# Reading a minibinder's interface with a DUF3833 family protein

The target is a DUF3833 family protein from Polymorphobacter sp.

Target sequence: MRTNWGFMAALLLSGCVTPMALDGFDHAGLVLRPEQFFAGKTHGWGVLQTRGGRPSRQFEVSGEGETDAQGRFHLRQTVRWNDGSRTAREWVMTREGASGYRATLTDAKGPVTAAVRGNVFHLRYRLADPAVVMEQYLYLQADGVTVLNTGTVTAMGVPVAHLSERIVRIVPAQP

Starting minibinder, 73 residues: SDEEKYISALREALGLPEGAPKEEVEKKFEELLKKKNPNASDEQIEFLIDIAASLMLILKTEKFVKFVRQLVQ

All structures and changes in binding described here are computed predictions, and none has been checked by measurement.

## The edges of the contact surface

The double replacement D2I/A53M is predicted to make the binder bind worse. Position 2, in helix 1, has no lasting target contact as either residue, while M53, in helix 3, only grazes target R51. Binder E43 picks up target T87, but the contacts do not explain the loss. The starting design remains the incumbent.

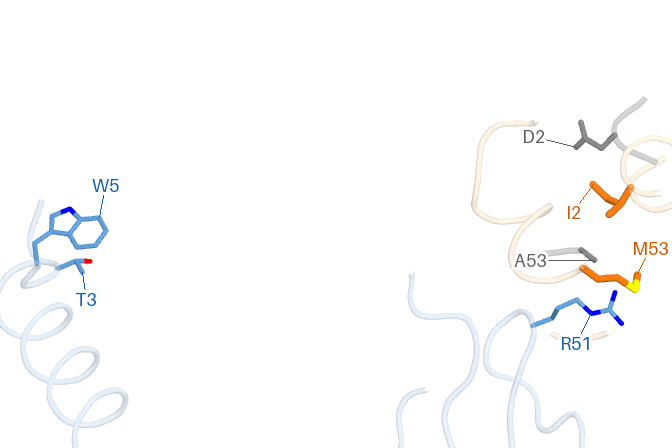
D2I/A53M with target T3, W5 and R51; in close-ups, old side chains are gray, new ones orange and target residues blue. Each close-up shows one of several predicted models, with close polar atoms joined by dashes; the discussion ignores those that don't recur across predictions.

Mutant L71F behaves in the model as an improved binder. In helix 4, leucine merely brushes target A128, D129 and P130, whereas phenylalanine settles against A128. The larger ring probably reaches nonpolar surface that leucine leaves uncovered. F71 is carried forward.

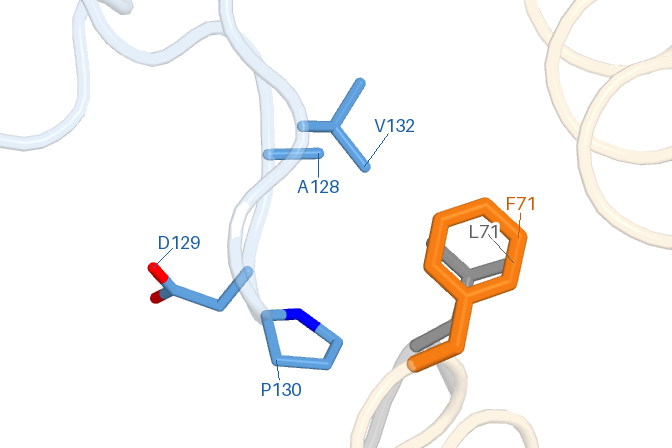
L71F beside target A128, D129, P130 and V132.

The predicted interaction of S54A/I58Y gains strength over the incumbent. Both positions lie in helix 3. Alanine keeps serine's contact with target V160 and plausibly suits that nonpolar neighbor better. Tyrosine preserves isoleucine's packing against target R51 and V158 and adds a hydrogen bond to R51. Although binder F47 loses touch with target T50 and V153, the pair is kept, with neither replacement tested alone.

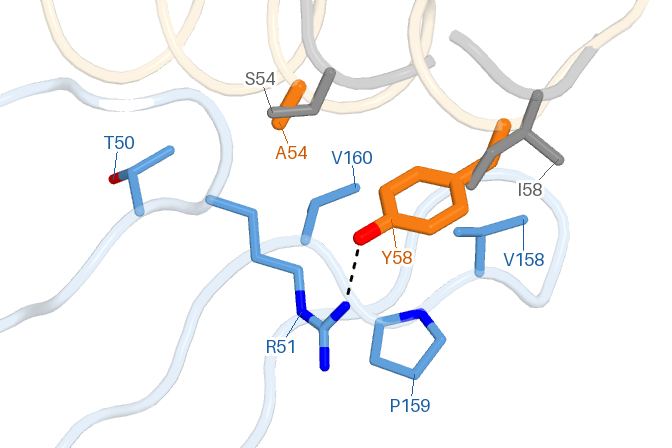
S54A/I58Y with target T50, R51, V158, P159 and V160.

## Helix 2 and the middle of helix 3

Modeled next is F29M, which appears to impair binding severely. F29, in helix 2, has no stable contact with the target, yet the mutant cannot be placed with confidence. The ring may support the binder's own fold, which could explain an effect from outside the interface. F29 stays.

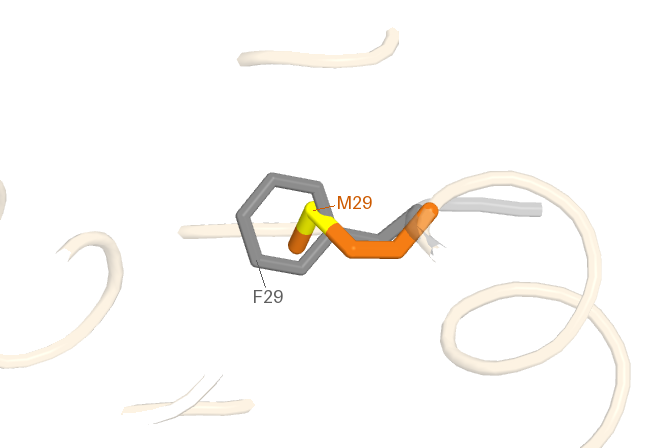
F29M, laid onto the earlier design's pose, with no target residue near enough to draw.

By the model's reckoning, I51D is a far weaker binder than the incumbent. Binder I51 rests against target V160, and with aspartate there, no reliable pose emerges. Burying a charge against a hydrocarbon side chain costs hydration without supplying a partner, the likely problem here. The replacement is dropped.

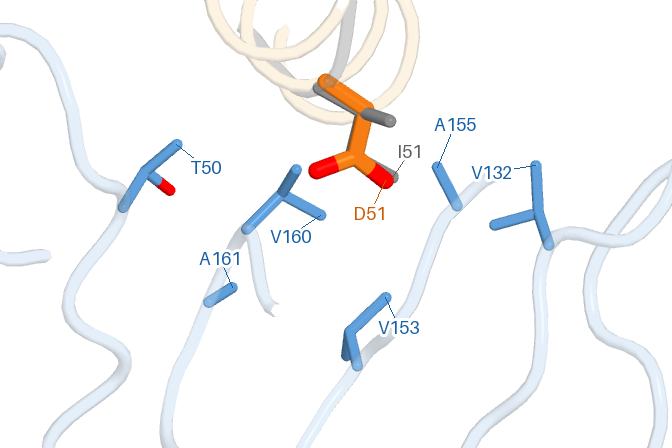
I51D, laid onto the earlier design's pose, near target V132, V153, A155 and V160.

## Helix 3 and its flanking regions

With A40Y, the binder is predicted to bind about the same. In the loop before helix 3, alanine makes no persistent contact, while tyrosine lies against target D107 and hydrogen-bonds to the backbone of target L127. New contacts need not bring a net gain, and the incumbent keeps A40.

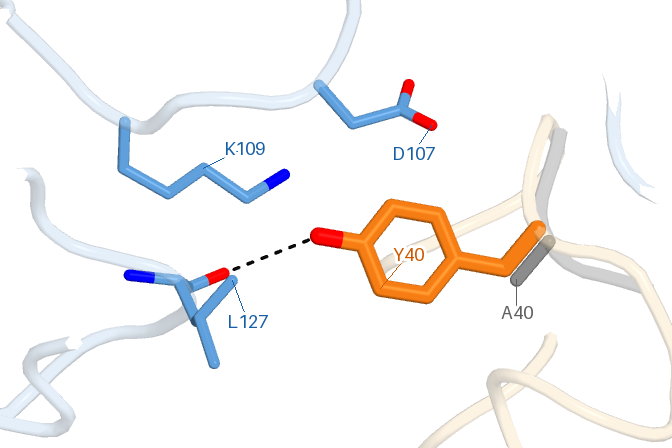
A40Y with target D107, K109 and L127.

Mutant E46R/I51V/L57A comes out of the calculation as an improved binder. Where E46 only skims target R57, arginine forms a salt bridge with target D83, an acid that also lies close to binder E43. The added positive charge may ease that repulsion. Binder V51 keeps the contact with target V160, and binder A57 gives up a faint one with target G52. Binder F47 also gains target R57 and regains V153. All three helix 3 replacements are carried forward, their separate contributions unknown.

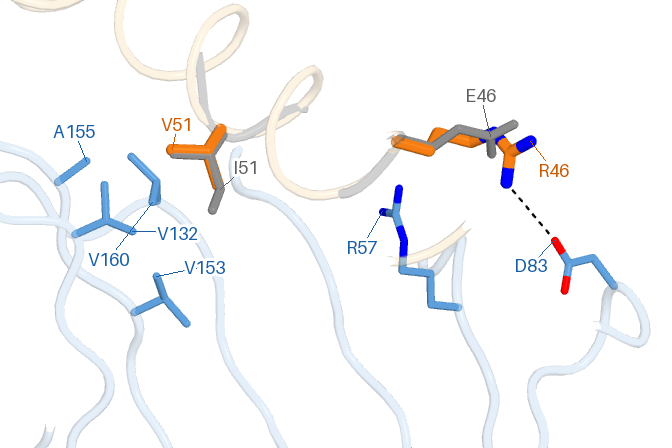
E46R and I51V with target R57, D83, V132 and V160.

The modeled interaction of S41I/F71R loses a great deal of strength against the incumbent. Isoleucine still touches target T87 but cannot make serine's side-chain hydrogen bond. F71, by now against target P130 and V132, gives way to an arginine that reaches only P130. Binder E43 and F47 also lose their packing with target R57, and binder F67 loses V132. Either the missing hydrogen bond or a charge on a nonpolar patch could be responsible, and both replacements are discarded.

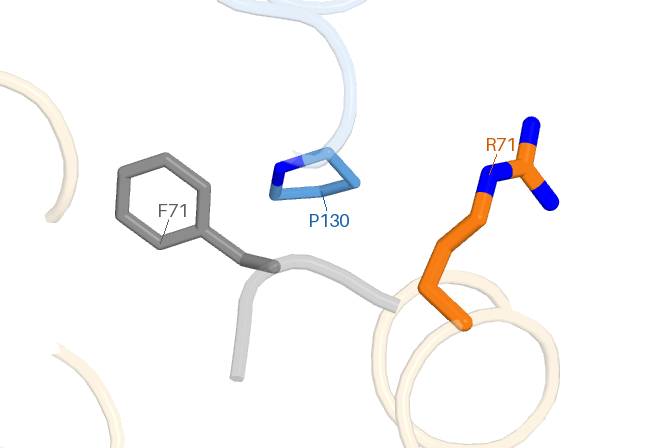
F71R beside target P130, with the old binder laid onto the new pose.

The next case is F47Y/F67I, which appears in the model to impair binding drastically. In the incumbent, F47 nestles among target L48, R57, V153 and A161, while F67, in helix 4, covers target P130, V132 and M156. The mutant has no trustworthy pose. A hydroxyl may fit poorly in the first site, or isoleucine may fail to span the second. Both phenylalanines remain.

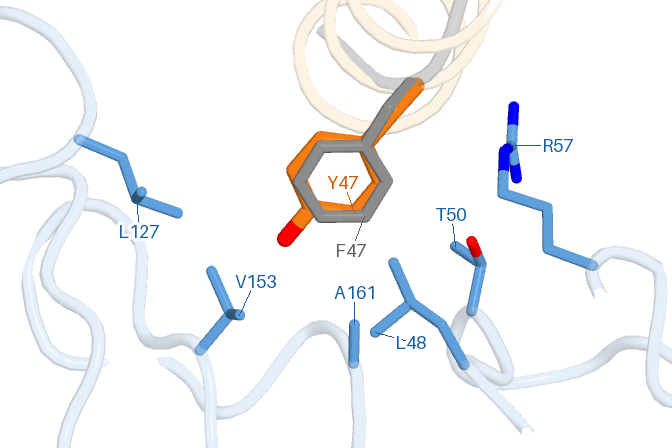
F47Y, laid onto the earlier design's pose, among target L48, R57, V153 and A161.

The model rates A40Y/E43Q/F47L a weaker binder than the incumbent. Y40 reaches target D107 and K109 and hydrogen-bonds to the backbone of D107 and L127. Q43 stays against target W81, trading a salt bridge with target R57 and an unfavorable approach to D83 for hydrogen bonds to both. L47 only brushes target L48, T50, R57 and L127, in place of phenylalanine's firm packing. New contacts from binder L48 to target A128 and binder V51 to target V132 do not compensate. Since A40Y alone is neutral, suspicion falls on the lost ring or salt bridge. Nothing is kept.

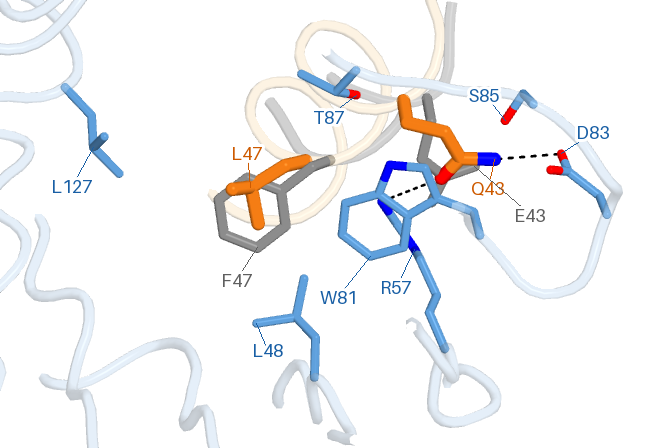
E43Q and F47L with target L48, R57, W81 and D83.

## The binder's loops and their neighbors

The pair E18K/A40Y is predicted to make the binder bind better. Loop position 18 has no lasting target contact with either charge. Y40 again lies against target D107 and K109 and bonds to the backbone of D107 and L127, while binder F71 recovers target A128. A40Y alone was neutral on an earlier incumbent, so the gain could reflect the charge reversal, the changed background or the combination. Both replacements are carried forward.

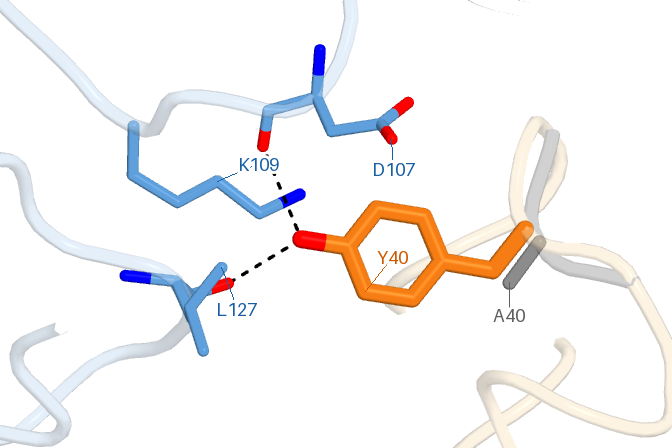
A40Y beside target D107, K109 and L127.

Mutant K36Q/V51I behaves as a compromised binder in the prediction. Position 36, in helix 2, exchanges a glancing contact with target D129 for one with target K109. Binder V51 meets both target V132 and V160, whereas isoleucine meets only V160. Valine may fit this space better, though the lost positive charge near D129 could also matter. K36 and V51 stay.

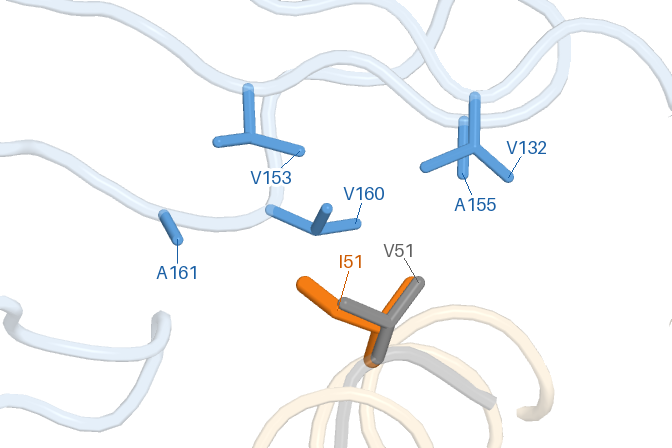
V51I among target V132, V153, A155, V160 and A161.

The computed interaction of K36Y/N39I weakens sharply against the incumbent. Binder K36 only grazes target D129, and N39, in the following loop, lightly touches target T106 and K109, yet the mutant has no dependable pose. Such light contacts hardly explain the result; the more hydrophobic side chains may disturb the loop's shape. The pair is dropped.

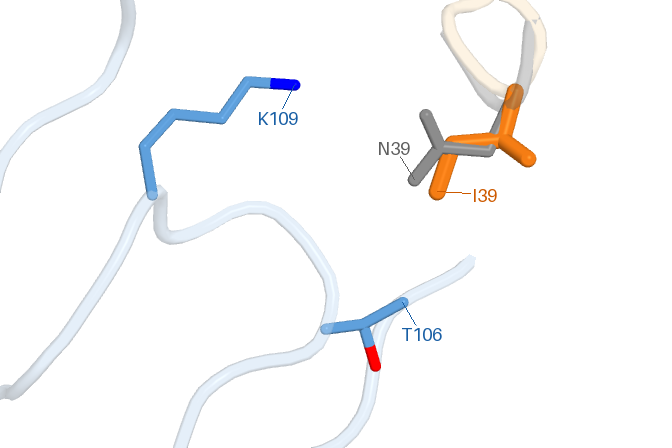
N39I, laid onto the earlier design's pose, near target T106 and K109.

## Across helices 3 and 4

Modeled here is R46K/Y58L/F71V, which appears to impair binding greatly. K46 preserves the salt bridge with target D83, but the position loses its backbone hydrogen bond with target R57. L58 still lies against target R51 and V158, without tyrosine's hydrogen bond. V71 only skims target A128, D129 and P130, where phenylalanine covers A128, P130 and V132. Each replacement gives something up, so the blame cannot be apportioned. None is retained.

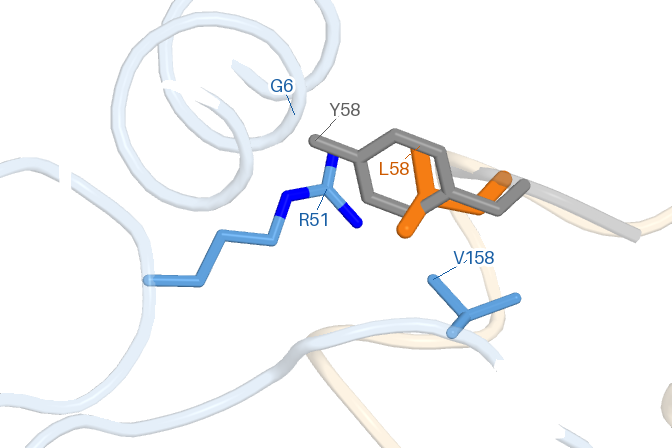
Y58L with target G6, R51 and V158.

By the model's estimate, N37F/D50F/F71Y is a much weaker binder than the incumbent, and its pose is uncertain. The replacements remove binder N37's hydrogen bond to target K109 and the salt bridge to target R57 from binder D50, which also rests against target T50. They further add a hydroxyl to the ring facing target A128, P130 and V132. Any of these could be costly, and the incumbent stands.

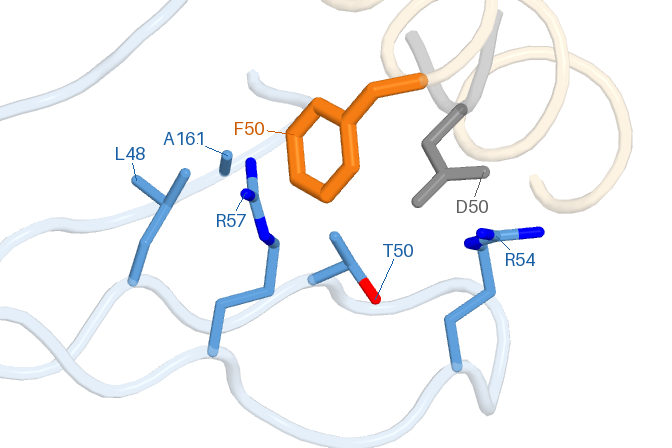
D50F with target L48, T50, R54, R57 and A161.

## What the target wants from a binder

The best design carries E18K/A40Y/E46R/I51V/S54A/L57A/I58Y/L71F. It is predicted to bind far better than the start, with a confidently modeled interface.

Final sequence: SDEEKYISALREALGLPKGAPKEEVEKKFEELLKKKNPNYSDEQIRFLIDVAAALMAYLKTEKFVKFVRQFVQ

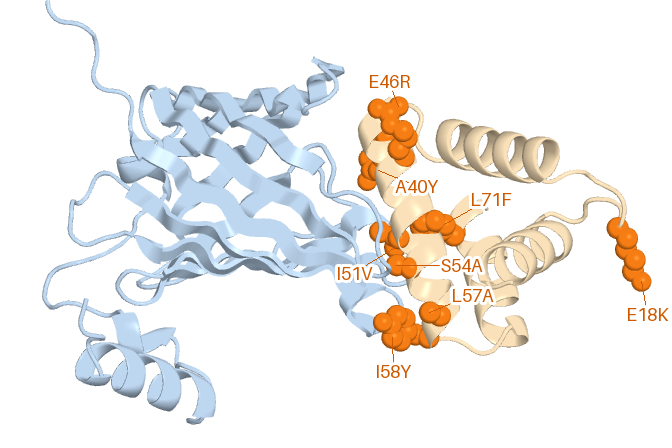
The final complex, with the target pale blue, the binder pale orange and side chains that differ from the start as orange spheres.

The predictions favor a nonpolar center on helix 3: binder F47 against target L48, V153 and A161, with compact V51 and A54 and the untested L55 around target V160. On helix 4, they favor phenylalanines at 67 and 71 over target P130 and V132, with the clearest evidence at 71.

Around this center, they favor matched polar partners. Binder E43 and D50 pair with target R57, and binder R46 with target D83. Binder N37, S41 and Y58 hydrogen-bond to target K109, T87 and R51, respectively, while binder Y40 reaches the target backbone at D107 and L127. Most of these preferences rest on combined replacements and remain tentative.

The predictions argue against a negative charge at binder position 51 and against methionine in place of F29, even though it lies off the interface. Less certainly, they disfavor smaller or more polar substitutes for the interface phenylalanines, and hydrophobic replacements at binder positions 36, 37, 39, 41 and 50.